# Reading a Minibinder's Interface with YedF

Our starting design is a 79-residue minibinder that lays its strands and first helix against YedF, a sulfurtransferase-like selenium metabolism protein from Arcobacteraceae.

Target: MEEKATRKLFSNKTYEKRQTIMQQDTKDKTVFLKSDKIGEGELGSMLIRGFLKAMVEQEKLPSKIICVNSAVLLTTTNDENDDALIALKDLQSKGVEIFSCGTCLDFYEKRDDLKVGVAGNAMDTIQTLLNTNTVTL

Starting binder: GKSAARELKVGGETLALFLNEHEEKDGRISYELKISRKDGTKVIFKIKSEKDLKETMKELKEDNEKLYNKFMEMYKKIA

Here is the predicted structure of the unmutated complex.
């Protein structure tokens, strides 16, 4: 028997007539970011920002973005004018769910510095990558 | 539109809450609350009126007071 406090909330019978939806969509895309750059150096830094900005403009958006390793520096920067942070905030406002690896945040001492999204963990990350259509930048 | 994201631990489970503000075609402001489990299941509340808000608040509070409190914090931040 599950001890989950939200058992009623996720029951199809309890919330069927209300805006409760149980969703499994194998068409969902996940963007997996392993670094604060695509490749190396200044060009790599420019590329990740350019692609995130372009993603904001698409009609089809990923359902999730998962940040690990140095990519968590993009979600925790103190530079409010950072183009990557701005793009990520725009994506979140458009319904994209953004997760930053908790262990990675701890490594960089940035656990309390998240500016967008929520912390995630390795188990949820692997489950997402295995159950959605994943692309990496 | 404005948005907020929060993690909430309830029982032995961690939930991700995403609250987004939308502008409807007629200019009215609405909100969407997504509550996701780690297995990918989610519950979505669409809040297009004060009536929807009150019903959402009631349902969340009846389910789990921590969930209700977290929603209210998020809602007050962006609404």
């Amino acid at each position: 028997m599950e001890e989950k406090a939200t058992r009623k909330l996720f029951s199809n019978k309890t919330y069927e007539k209300r805006q409760t939806i149980m969703q499994q969509d194998t068409k969902d895309k996940t963007v997996f970011l392993k670094s604060d750059k695509i490749g190396e150096g200044e060009l790599g830094s420019m590329l990740i920002r350019g692609f995130l900005k372009a993603m904001v403009e698409q009609e089809k958006l990923p359902s999730k973005i998962i940040c690990v390793n140095s990519a968590v520096l993009l979600t925790t920067t103190n530079d409010e004018n950072d183009d990557a942070l701005i793009a990520l905030k725009d994506l979140q406002s458009k319904g994209v769910e953004i997760f930053s690896c908790g262990t990675c945040l701890d490594f960089y001492e940035k656990r309390d510095d998240l500016k967008v999204g929520v912390a995630g963990n390795a188990m949820d990350t692997i489950q997402t990558l295995l159950n959605t259509n994943t692309v990496t930048l | 539109g404005k948005s907020a994201a929060r993690e909430l631990k309830v029982g032995g489970e961690t939930l991700a809450l995403f609250l987004n503000e939308h502008e409807e075609k007629d200019g009215r402001i609405s909100y969407e609350l997504k509550i996701s489990r780690k297995d990918g299941t989610k519950v979505i509340f669409k809040i297009k009126s004060e009536k929807d808000l009150k019903e959402t608040m009631k349902e969340l509070k009846e389910d789990n007071e921590k969930l209700y409190n977290k929603f209210m914090e998020m809602y007050k931040k962006i609404a």

Binder A16 and F18 rest against target F99, while binder K34 and K42 form salt bridges with target E97. Binder V43, F45 and D63 gather around the target helix bearing L9 and F10.

Every structure and binding outcome here is a computer prediction, not a measurement. Each candidate adds mutations to the incumbent, our best binder so far.

## 1. A16→I + F45→V

A16 touches target F99, and F45 touches target L9. What verdict describes the predicted change in binding?

None, so the incumbent stays. I16 also reaches target V118, while V45 lets go of target L9. A gain and a loss may cancel.

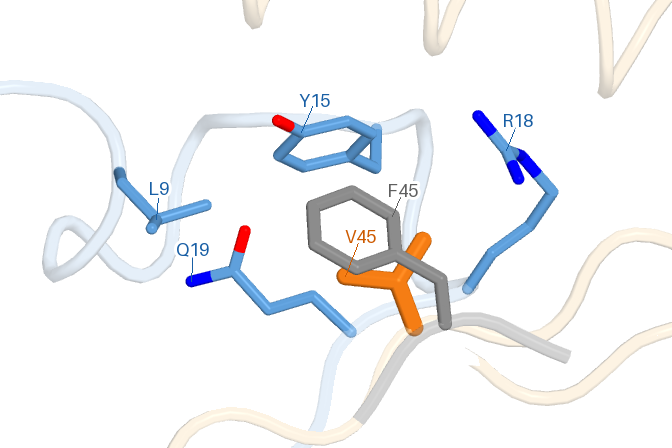
F45→V beside target L9, Y15 and R18, with the old side chain gray, the new one orange and target residues blue. In every panel, a dashed line is a polar contact in that particular model; the text counts only contacts that most of the models share.

## 2. F18→W + K46→P

F18 lies against target E97 and F99; K46 grazes target Q19. With these swapped, does the binder hold on any differently?

Yes, it is predicted to hold far better, and becomes the incumbent. W18 additionally reaches target Q92, I98, G117 and V118, while P46 makes only glancing contact. The larger ring probably fills this patch better, though the pair shares the credit.

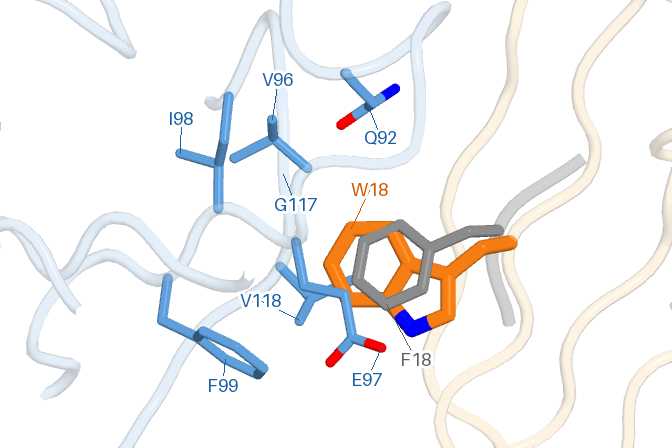
F18→W among target Q92, E97, I98, F99, G117 and V118.

## 3. E7→K + R37→W

E7 touches target V118. R37 leans on target F10, near the like charge of target R7. Is this candidate a poorer binder?

Yes, poorer in the model. K7 hydrogen-bonds to the backbone of target A119 and W37 meets target R7 and L9, but the binder moves, breaking K42's backbone pairing with target M22. That displacement may outweigh the new contacts.

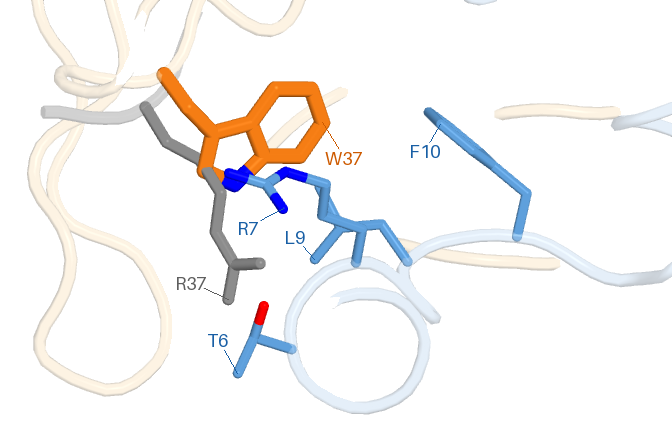
R37→W near target R7, L9 and F10.

## 4. K38→S

K38, in a loop, brushes target N121, D124 and Q127. What would you anticipate from serine?

A predicted improvement, and a new incumbent. S38 only skims target D124 and Q127, so the contacts offer little explanation. Perhaps a short, uncharged side chain fits more easily here.

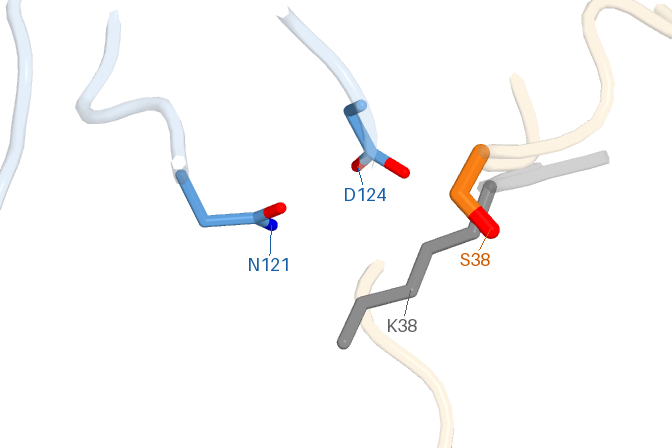
K38→S beside target N121 and D124.

## 5. W18→I + E59→Y

W18 covers the patch around target F99; E59 touches target L9 and forms a salt bridge with target K13. Would this pair mature affinity?

No, predicted affinity erodes sharply, and no reliable bound structure emerges. Isoleucine lacks the broad ring and tyrosine lacks the charge, so either loss could be responsible.

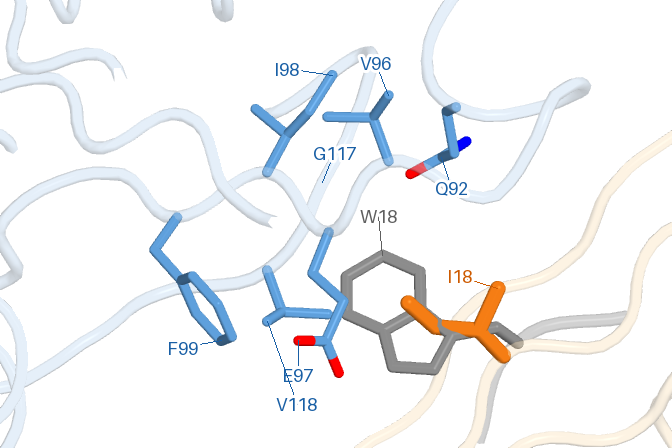
W18→I amid target Q92, E97, F99 and V118.

## 6. R37→K + S38→N

R37 rests on target F10, and S38 skims target D124 and Q127. Is it true that binding would be unaffected?

Yes, essentially, by prediction, and the incumbent stands. K37 still meets target F10, and N38 settles against target D124. Both mutations preserve the side chain's character, which may explain the tolerance.

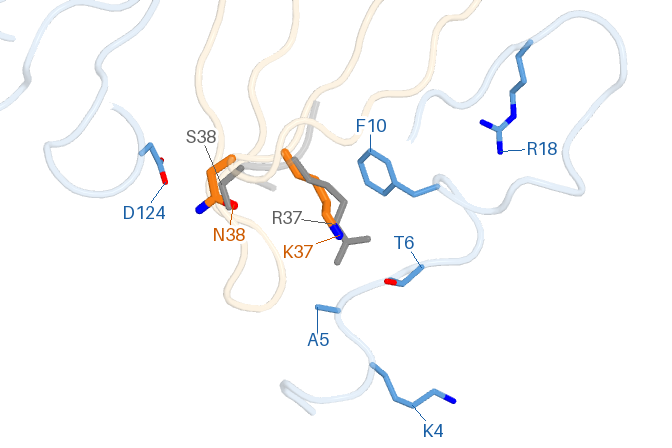
R37→K + S38→N near target F10 and D124.

## 7. A4→L + E62→L

A4 grazes target Q92, and E62 has no lasting partner on the target. What happens to predicted binding?

Decline. Neither leucine gains a real contact, and binder E59 slips off target L9. Hydrophobic bulk with nothing to bury it against seems a poor trade.

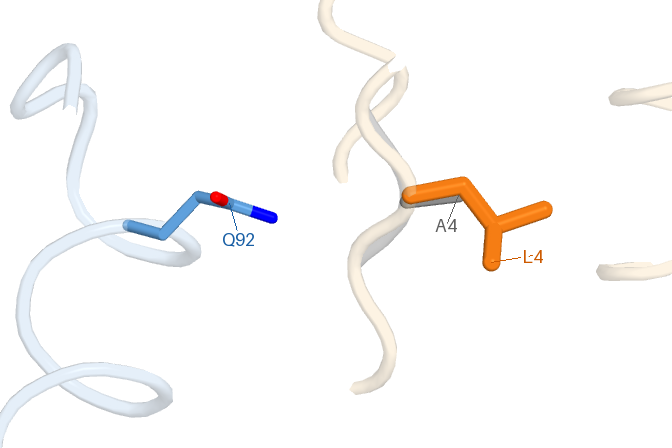
A4→L beside target Q92.

## 8. A4→V + D63→L

A4 again grazes target Q92, while D63 touches target L9 and hydrogen-bonds to its backbone. Does swapping these alter the binder's hold?

Yes, the modelled hold is far weaker. V4 remains peripheral. L63 lies against target K8 and L9, but its side chain cannot hydrogen-bond. That may matter, although binder W18 also loses target G117 and neither mutation is isolated.

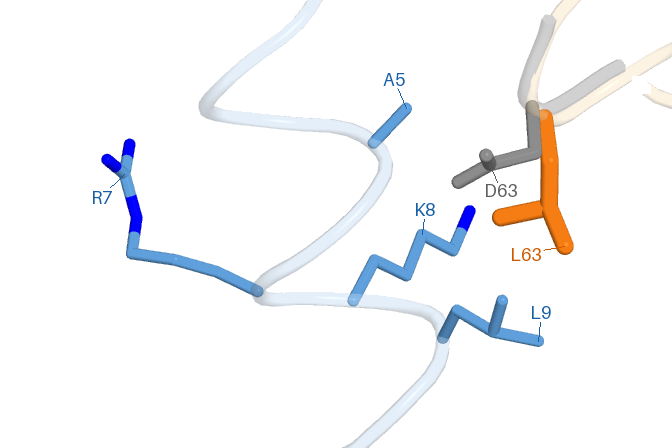
D63→L near target K8 and L9.

## 9. R6→D + L67→V

R6 just reaches target V118, and L67 just reaches target L9. Does this candidate bind more poorly than the incumbent?

Yes, more poorly by prediction. Both replacements keep those faint contacts, but the binder repositions, and its V43, F45 and E59 all leave target L9. Marginal residues may help hold the main contacts in place.

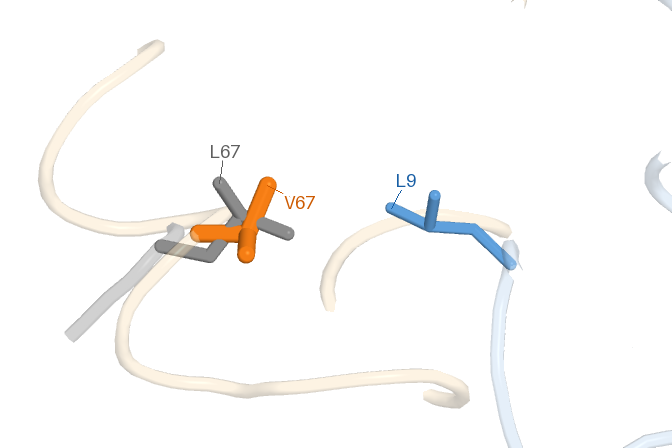
L67→V beside target L9.

## 10. I35→K + L67→R

I35 sits against target F10, and L67 is at the fringe of target L9. What outcome would you expect?

A steep predicted decline, with no trustworthy placement of the binder. Both mutations bring positive charge to a hydrophobic patch, which probably spoils the interface or the binder's own core.

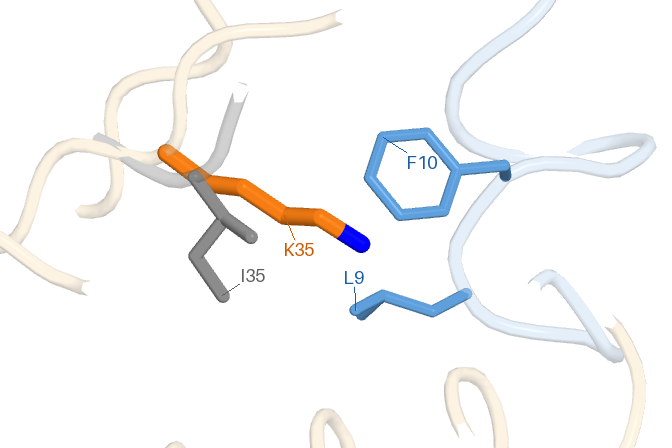
I35→K near target L9 and F10, overlaid on the incumbent's pose.

## 11. V10→K + K42→S

V10 brushes target A5. K42 touches target I21 and forms a salt bridge with target E97. Is this an affinity-maturing change?

No, computed affinity falls. Neither new residue keeps a consistent target contact, and binder D63 loses its hydrogen bond to target L9. The missing salt bridge could contribute, but so could the charge at position 10.

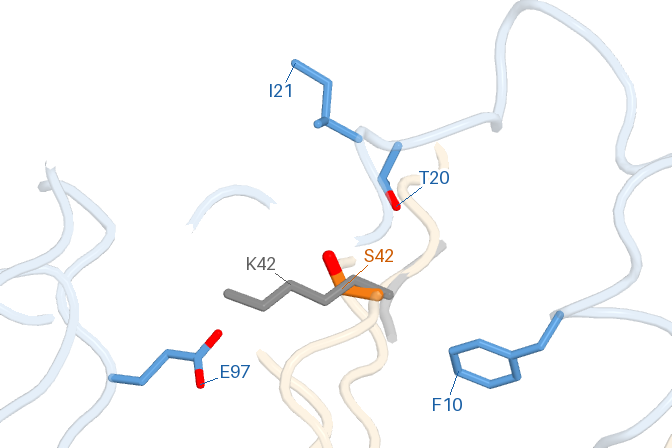
K42→S near target I21 and E97.

## 12. R37→K

R37 leans on target F10. Would lysine, on its own, leave binding unaffected?

Yes, predicted binding is about the same, so we keep arginine. K37 preserves the contact, suggesting that either long side chain serves. Binder D63 loses its hydrogen bond to target L9 here too, so that bond alone seems dispensable.

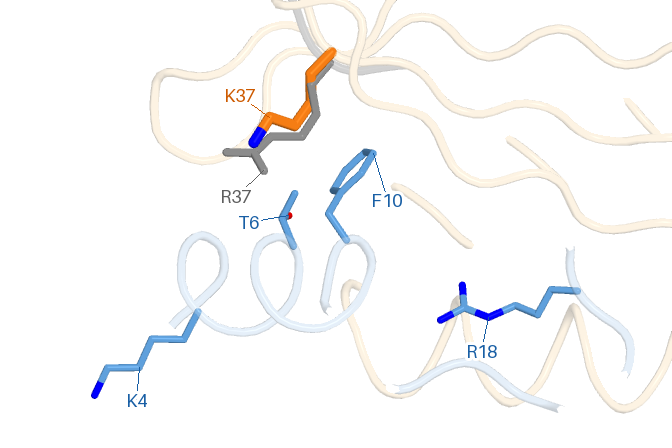
R37→K beside target F10.

## 13. S3→L + E13→N

S3 hydrogen-bonds to target Q92 and touches target S93; E13 grazes target A5 and T6. Which word sums up the predicted effect?

Decline, and a large one: the model finds no convincing complex. Leucine cannot supply serine's hydrogen bond and may crowd this polar spot, though removing E13's charge could also matter.

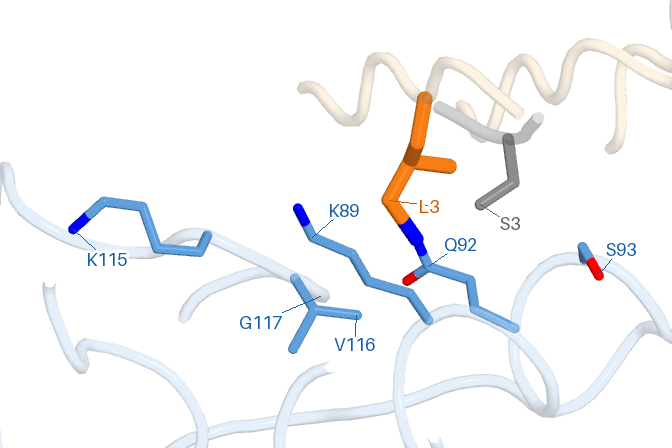
S3→L near target Q92 and S93.

## 14. K2→E + A16→Y

K2 has no regular target contact, and A16 now only brushes target V118. If we swap both, does the hold change?

Yes, it is predicted to hold better, and we have a new incumbent. E2 stays clear of the target, while Y16 lies against target F99 and V118. Binder S38 gains hydrogen bonds to target K64 and D124, although K42 loses its salt bridge. Added aromatic packing is a plausible cause, but is not tested alone.

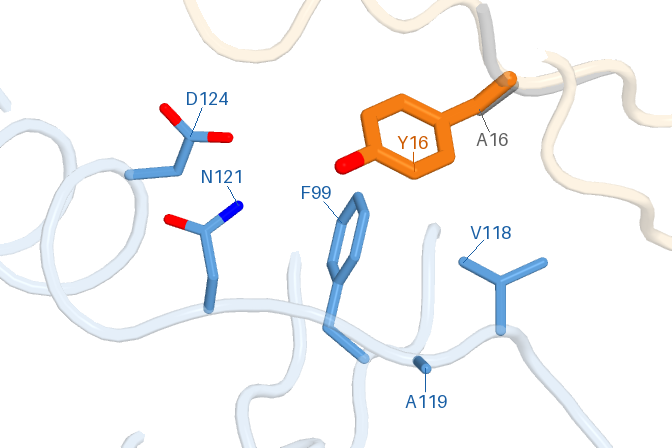
A16→Y beside target F99, V118 and D124.

## 15. Y16→M + I44→N

Y16 covers target F99 and V118, and I44 pairs backbone to backbone with target Q19. Is this candidate the poorer binder?

Yes, far poorer in the prediction. M16 retains only target F99. N44 pairs with target R18 instead and hydrogen-bonds to target T20, while binder S36 and S38 lose hydrogen bonds. Both the missing ring and the altered strand pairing are suspects.

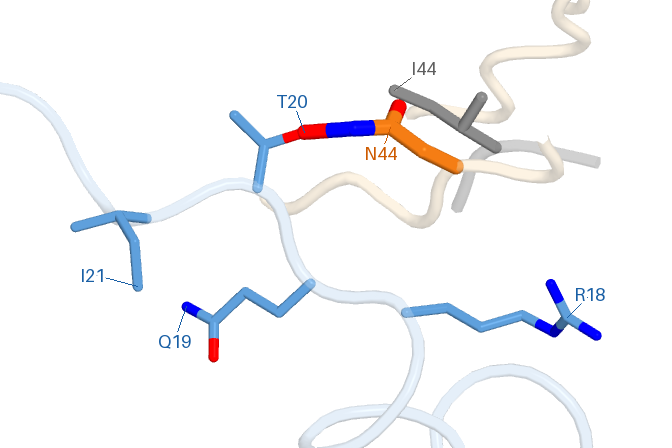
I44→N along target R18, Q19 and T20.

## 16. S38→N + K42→S

S38 hydrogen-bonds to target K64 and D124; K42 touches target I21 and pairs with its backbone. What would you anticipate here?

Essentially no predicted change, so the incumbent remains. N38 bonds to target K64, D124 and T128, and S42 keeps the backbone pairing. With its salt bridge already gone, K42's side chain may have little left to contribute.

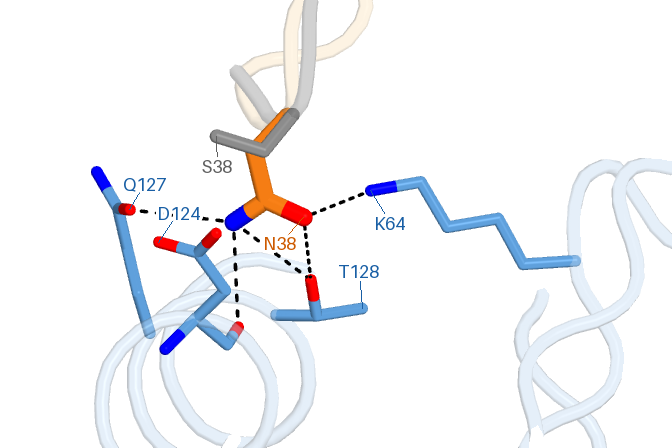
S38→N among target K64, D124 and T128.

## 17. G40→L + D63→H

G40 skims target I21, Q23 and Q24, and D63 touches target A5 and L9. Would these mutations mature affinity?

No, modelled affinity drops. L40 makes only loose contacts, H63 trades target A5 for K8, and binder S38 loses its hydrogen bonds to target K64 and D124. Bulk in place of glycine may disturb the neighbouring loop, though histidine could share the blame.

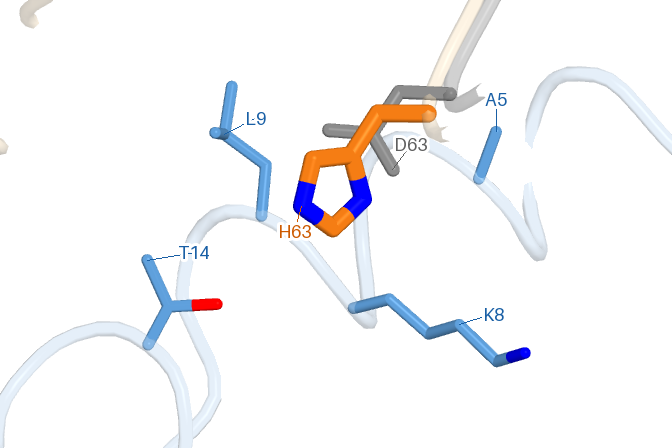
D63→H near target A5, K8 and L9.

## What this target wants

The best design is candidate 14, carrying K2→E + A16→Y + F18→W + K38→S + K46→P. It is predicted to bind far better than the start, with a confidently modelled interface.

Final binder: GESAARELKVGGETLYLWLNEHEEKDGRISYELKISRSDGTKVIFPIKSEKDLKETMKELKEDNEKLYNKFMEMYKKIA

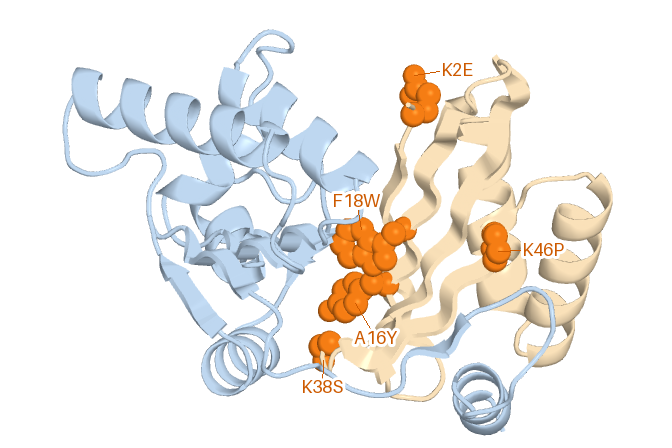
The final complex, with the target pale blue, the binder pale orange and the changed side chains as orange spheres.

The predictions favor large aromatics at binder positions 16 and 18, covering target F99 and V118. Around target L9 and F10, they favor hydrophobic side chains at binder 15, 35, 43 and 45, with arginine or lysine at 37. Binder K42 and I44 pair through their backbones with the target strand at I21 and Q19.

At the polar edges, the predictions favor serine at binder 3 for target Q92, and serine or asparagine at 38 for target D124. Binder K34 and S36 engage target E97, while binder D52 and E59 offer acids to target K17 and R18.

They argue against charge at binder 35 and 67, extra bulk at 3, 4, 37 or 40, and replacing the acids at 59 and 63. Since those mutations all come in pairs, each warning is provisional.